A phenylalanine on a loop at the rim of a β-sheet marks this site on the archaeal S-adenosylmethionine decarboxylase proenzyme, the target of a 92-residue helical minibinder. Every structure and binding outcome here comes from computation, with none measured by experiment.

Target sequence: MMVPRGHHIIGEVFADPEVLDDLEFIREVLLEATGIAGLNVLDVKFHKFEPVGVSGIILISESHVAIHTWPEDGYAAIDIFTCGDVEKCWEAYRHIISRMNVKHHIEMEIKRGLIEDEK

Starting binder: DEEKKRKKKEAEKVLDRAKKRMKKAEKQGADIEIIAAIALAAMGAMIRNAPGLSQEEKLEIFQKQMEKVKKVKDVEELIKLAEDLLDEVYNN

Backbone model:
Amino acid sequence: MMVPRGHHIIGEVFADPEVLDDLEFIREVLLEATGIAGLNVLDVKFHKFEPVGVSGIILISESHVAIHTWPEDGYAAIDIFTCGDVEKCWEAYRHIISRMNVKHHIEMEIKRGLIEDEK
Amino acid sequence: DEEKKRKKKEAEKVLDRAKKRMKKAEKQGADIEIIAAIALAAMGAMIRNAPGLSQEEKLEIFQKQMEKVKKVKDVEELIKLAEDLLDEVYNN
């Protein structure tokens, strides 16, 4: 019997304000990340805030990739949740970090404890 | 204890920041899915730092919030869900 598995990466990243306020670039980067992770995109939603800032989410059936930026602080929160492959989740995250030229990042992870039935 | 109170204060700040952004998004005409994403990010942060929960419990609680959020079409209800989560996780 398979038990659902999930992996949640919450990243706090710091990057140049102009990158963080560029909705089209951020959308491109997140879509690239879902492609690398082999995730099947169901929906893409982005919002550009006045005067600055971007929020976006890419929905996958049981998963998501989301970003929220505060260019005024040079800061963004990245949220990746998947019920699938943990390594793909990290691949997606690393791609975003690289493409956005993140200067500093701190990530925190909520790992599904191994389902001890499988050892 | 003092650590539990400190973590609750941090969660309250996370919630307050999220509420402001959700209301701003609503005022600016953002899709409800964006507003829900803001709420979920805040919920994830609150759950991650919650004392006394195993990693497995944290994941299960977050998955439940995702399901609840998908059913909501009202910003005030999304805020209520986040407030209820804070109470559930930090107050009993």

Binder helix 1 meets this phenylalanine, target Phe49, along with target Trp70, while helices 2 and 3 cover the sheet. All edits are in the binder, and each mutant is compared with the parent sequence, the best design so far.

Gln28Arg+Asp31Glu alters a helix 1 glutamine that touches target Phe49 and hydrogen-bonds to His47 and the Glu50 backbone, and a loop aspartate paired with target Lys45. Against the target, this makes for a far worse predicted binder. No reliable binding pose emerges, so contacts cannot explain the loss.

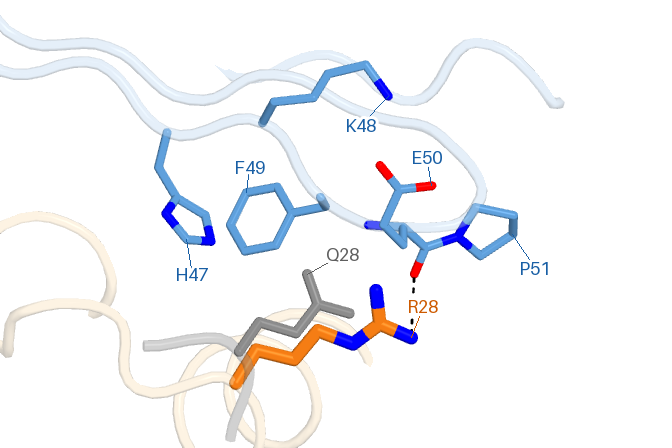
Gln28Arg beside target His47, Phe49 and Glu50, with the old side chain gray, the new one orange and target residues blue. The close-ups each come from a single predicted structure, whose polar contacts are dashed; only those that persist from model to model count as bonds in the text.

Ala30Arg+Gly44Arg replaces a loop alanine resting on target His47 and a helix 2 glycine grazing target His8 and Ile10. The predicted binding outlook is strongly negative. The binder cannot be placed with confidence, perhaps because one or both positions lack room for arginine.

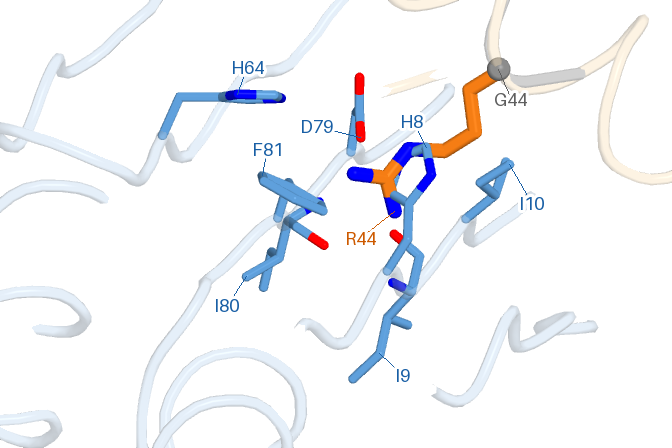
Gly44Arg, overlaid on the earlier design's pose, near target His8 and Ile10.

Ile34Val+Phe62Tyr edits a helix 2 contact with target Lys45, Phe46, His47, Ser55 and Gly56, and a helix 3 contact with target His8, His64 and Phe81. Introducing the pair raises predicted affinity, and this mutant becomes the parent sequence. Val34 releases target His47 and Gly56, while Tyr62 keeps its neighbors and adds a hydrogen bond to target His64. That bond or the smaller valine may outweigh the loss of binder Asp31's salt bridge.

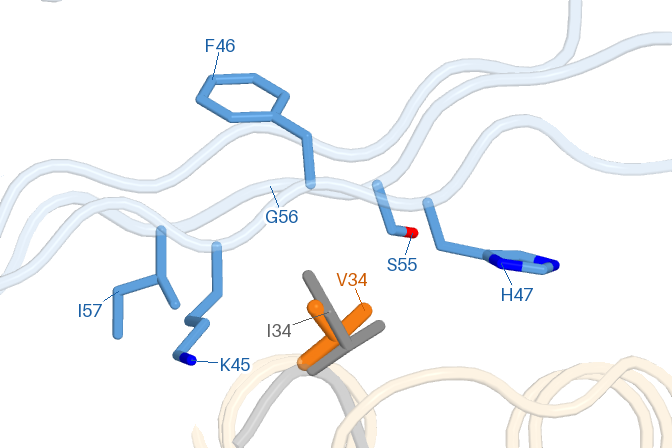
Ile34Val among target Lys45, Phe46 and Ser55.

Arg17Ala+Ala37Glu changes a helix 1 arginine that lies on target Trp70 and pairs with Asp73, and a helix 2 alanine that touches target Ile57 and bonds through its backbone to His68. There is reason to expect weaker binding. Ala17 makes no lasting contact, and Glu37 sits against target Ile57, Ala66 and His68, near Asp79. Repulsion between the acids and the missing arginine are both plausible causes.

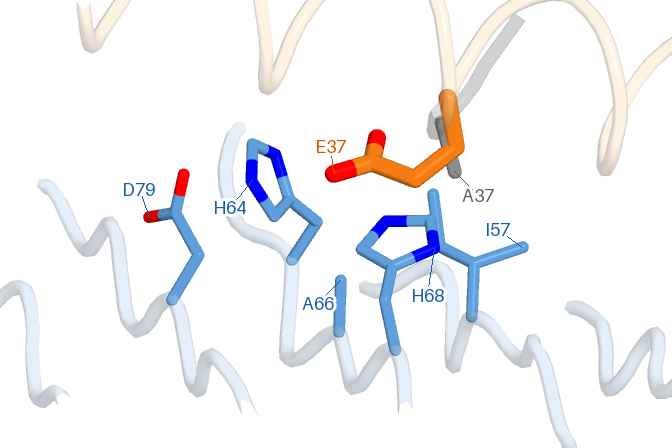
Ala37Glu near target Ile57, His68 and Asp79.

In Arg21Asp+Glu33Leu, the original helix 1 arginine lies against target Phe49 and Trp70 and hydrogen-bonds to Ser55 and the Val54 and Thr69 backbones; the helix 2 glutamate touches target Lys45 near Asp43. The mutant is modelled to engage far less tightly than the parent sequence. Asp21 bonds only to target Trp70, and Leu33 reaches target Leu59. Losing the arginine's network probably outweighs any relief of repulsion at position 33.

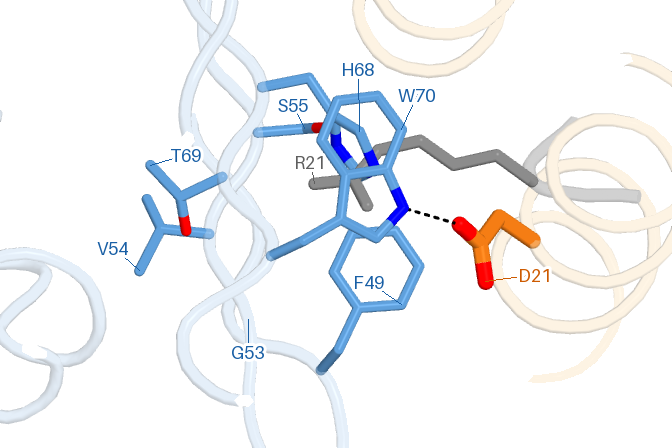
Arg21Asp with target Phe49, Ser55 and Trp70.

Asp31Glu+Arg48Ala lengthens the loop acid touching target Lys45 and trims a helix 2 arginine that contacts target Ile10 and Met108 and pairs with Glu12. This makes for a better predicted binder, and both edits are carried forward. Glu31 restores the salt bridge to target Lys45, and Ala48 settles against target Met108 and Ile110. The acid's longer reach, a neater hydrophobic fit, or both may help.

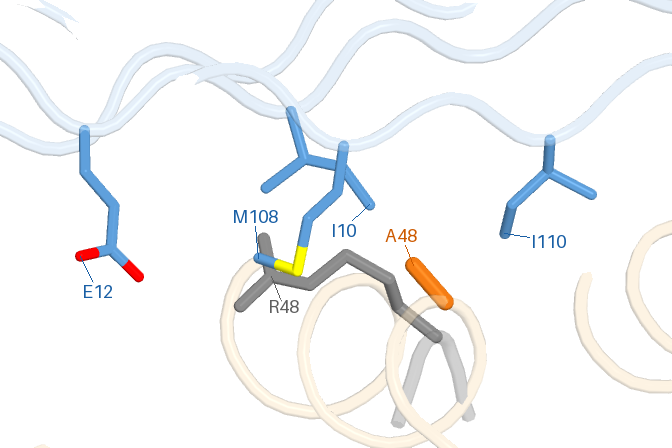
Arg48Ala beside target Glu12, Met108 and Ile110.

Ala45Gln+Leu59Ala replaces a helix 2 alanine skimming target Ile10 and a helix 3 leucine lying on target Gly6, Phe81 and Ile110. The computed binding outlook is positive, giving a new parent sequence. Gln45 hydrogen-bonds to target Tyr75 and touches Met108, while Ala59 meets target Arg112. Binder Gln63 also leaves target Phe81 to bond with Arg112. The new polar contacts may explain the gain, though neither edit is isolated.

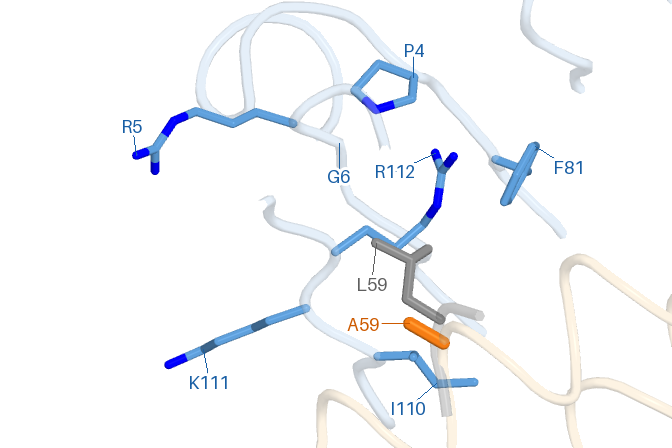
Leu59Ala near target Phe81, Ile110 and Arg112.

Gln28Pro+Ile38Ala changes the glutamine bonded to target His47 and Glu50, and a helix 2 isoleucine seated on target Ser55 and His68. Introducing them sharply lowers predicted affinity, leaving no dependable pose. Proline may distort helix 1, and alanine may leave a cavity.

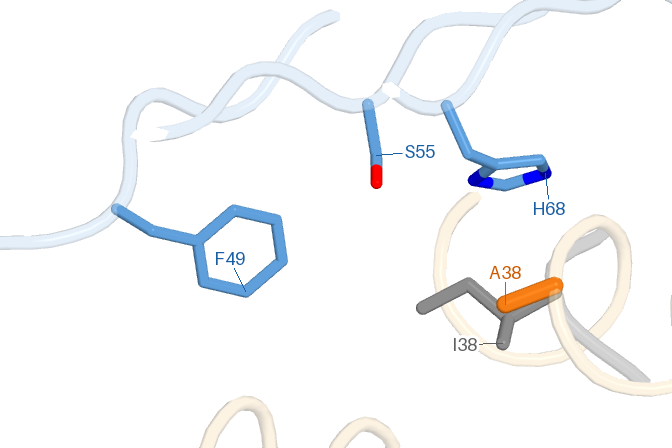
Ile38Ala with target Phe49, Ser55 and His68.

Gln28Phe+Ala37Glu edits the same glutamine and the alanine over target Ile57 and His68. Binding is expected to be much weaker. Phe28 only brushes target His47, and Glu37 again approaches target Asp79. Lost hydrogen bonds and charge repulsion likely both contribute.

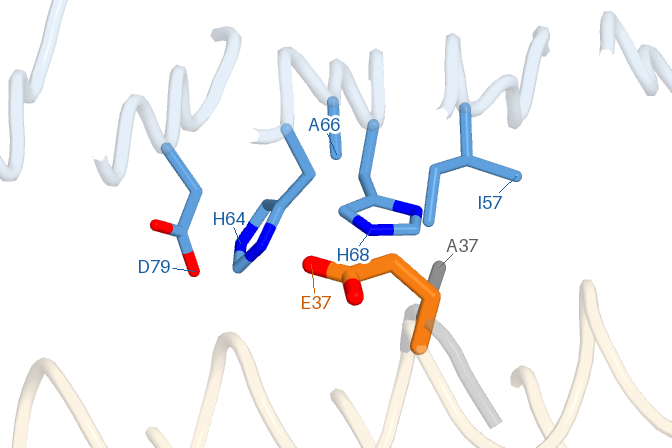
Ala37Glu among target Ile57, Ala66, His68 and Asp79.

Gln28Val+Val34Tyr replaces that glutamine together with the valine against target Lys45, Phe46 and Ser55. The binder bearing these edits is predicted to engage far less tightly than the parent sequence. Its placement is uncertain, but valine cannot supply glutamine's side-chain hydrogen bonds, and tyrosine may crowd the sheet.

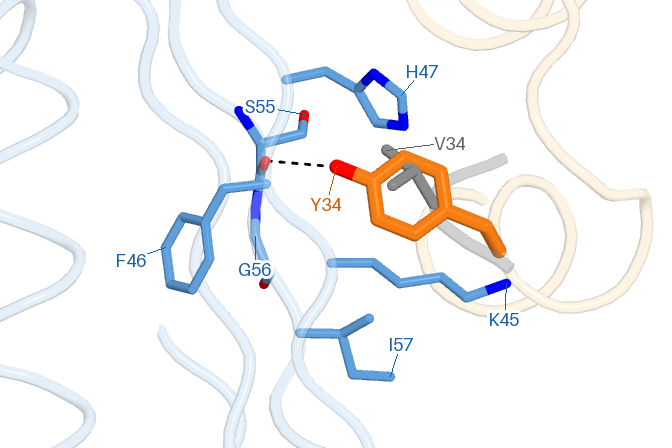
Val34Tyr beside target Lys45, Phe46 and Ser55.

Arg17Gly+Arg21Gln exchanges two helix 1 arginines, the first now resting on target Trp70 and Tyr75, the second bonded to target Val54, Ser55 and Thr69. The result is a far worse predicted binder. Gly17 has no stable contact, and Gln21 merely leans on target Trp70. Glutamine seems too short to reproduce the network, and glycine may loosen the helix.

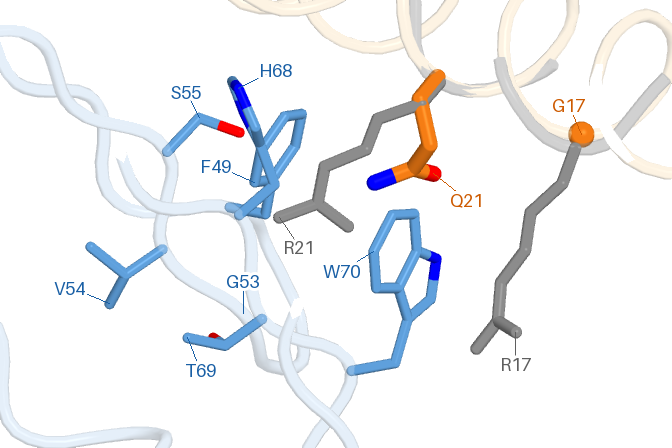
Arg17Gly+Arg21Gln near target Phe49, Ser55 and Trp70.

Ala25Met+Leu40Ala alters a helix 1 alanine against target Phe49 and a helix 2 leucine just reaching target Asp79. The modelled binding outlook is strongly negative. Met25 adds a contact with target His47, but binder Val34, Ile38 and Ile47 lose target Phe46, Ser55 and Ile110, respectively. The larger methionine may prop the binder off the sheet, although the leucine's removal could also matter.

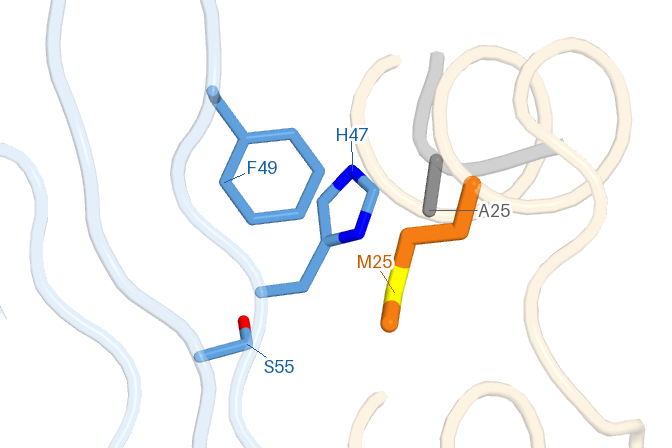
Ala25Met with target His47, Phe49 and Ser55.

Ala37Lys+Ala41Gln enlarges two helix 2 alanines, one on target Ile57 and the other lightly touching target His68 and Asp79. Introducing both lowers computed affinity. Lys37 contacts target Ile57 and His64 but loses its backbone bond to His68, while Gln41 meets target His68, Ala77 and Asp79. Binder Val34, Ile38 and Gln45 all give up contacts, suggesting that the bulk displaces the helix.

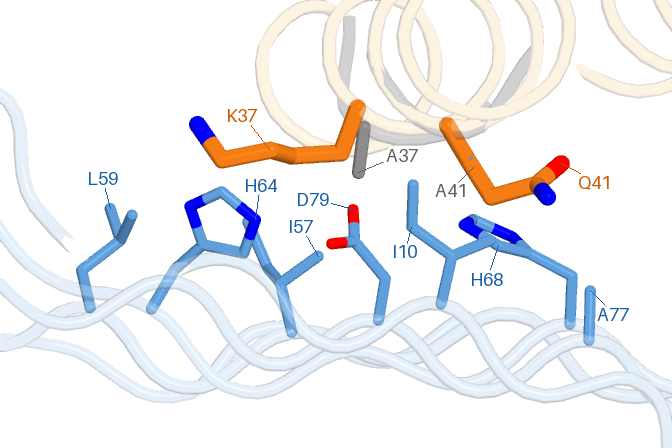
Ala37Lys+Ala41Gln near target Ile57, His64, His68 and Asp79.

Glu31Arg+Leu40Asn changes the partner of target Lys45 and the leucine bordering target Asp79. There is reason to expect weaker binding. Asn40 remains marginal, whereas Arg31 puts a positive charge beside the target lysine, making the charge reversal the likelier cause.

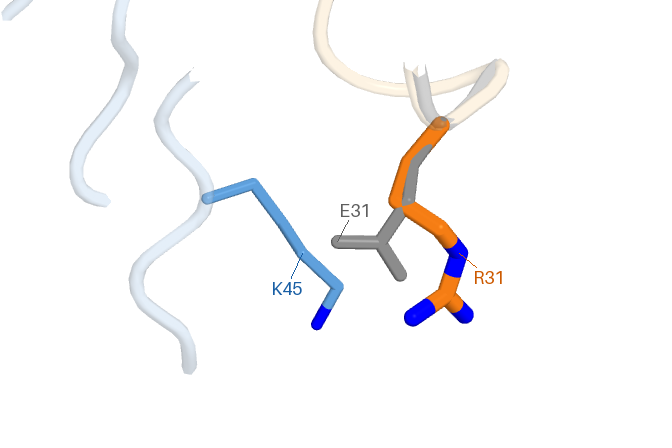
Glu31Arg beside target Lys45.

Arg17Ile+Arg21Ala substitutes nonpolar residues for the arginines around target Phe49, Trp70 and Tyr75. This mutant is predicted to hold the target less tightly than the parent sequence does. Ile17 stays on target Trp70, but Ala21 scarcely reaches Phe49 or Trp70. The vanished hydrogen bonds of binder Arg21 probably account for the decline.

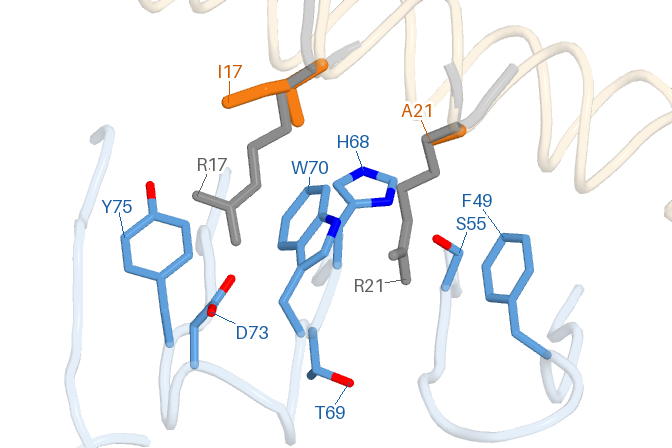
Arg17Ile+Arg21Ala with target Phe49, Trp70 and Tyr75.

Ala30Arg+Ile38Asp puts charges in place of the alanine on target His47 and the isoleucine on target Ser55 and His68. This makes for a far worse predicted binder, with no trustworthy pose. Crowding by arginine or burial of aspartate could be responsible.

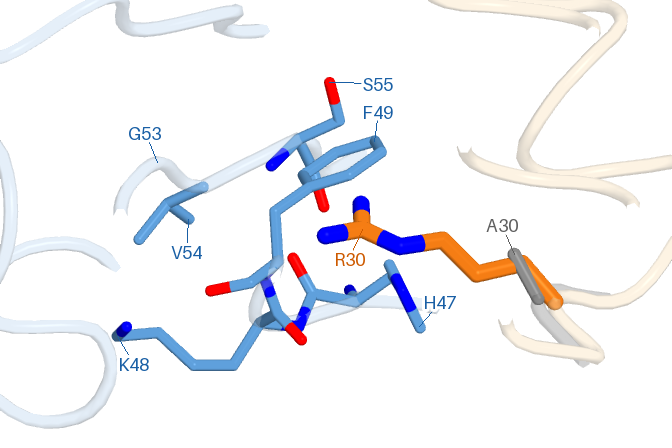
Ala30Arg, overlaid on the earlier design's pose, near target His47 and Phe49.

The best design carries Asp31Glu+Ile34Val+Ala45Gln+Arg48Ala+Leu59Ala+Phe62Tyr. Its interface is modelled with confidence, and it is predicted to bind far better than the starting binder.

Final binder: DEEKKRKKKEAEKVLDRAKKRMKKAEKQGAEIEVIAAIALAAMGQMIANAPGLSQEEKAEIYQKQMEKVKKVKDVEELIKLAEDLLDEVYNN

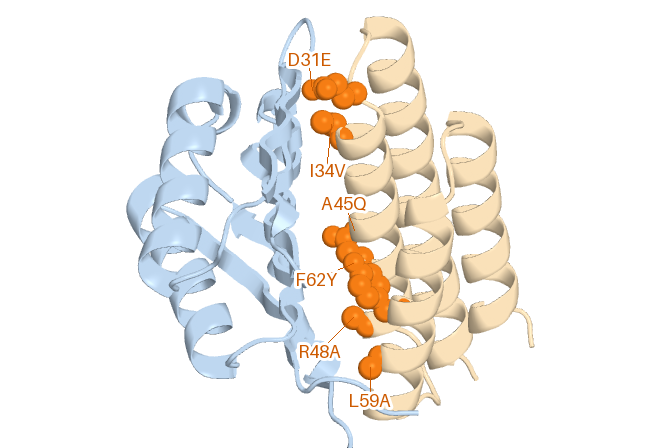
The final complex, with the target pale blue, the binder pale orange and side chains that differ from the start as orange spheres.

The predictions favor a binder anchored around target Phe49 and Trp70 by the hydrogen bonds of Arg21 and Gln28, with Arg17 alongside. Over the sheet, they favor alanine at binder positions 25, 30, 37 and 41, branched aliphatic side chains at 34 and 38, and glutamate at 31 facing target Lys45. Farther along, they favor Gln45 bonding to target Tyr75, small residues at 48 and 59 near target Met108, Ile110 and Arg112, and an aromatic ring at 62 against target His8 and Phe81; Tyr62's bond to target His64 is absent from the final model. Because edits come in pairs, these individual preferences are inferences. The changes to avoid, on these predictions, are replacing Arg21 or Gln28, adding bulk where the binder lies close to the sheet, shrinking or charging position 38, and placing like charges beside target Lys45 or Asp79.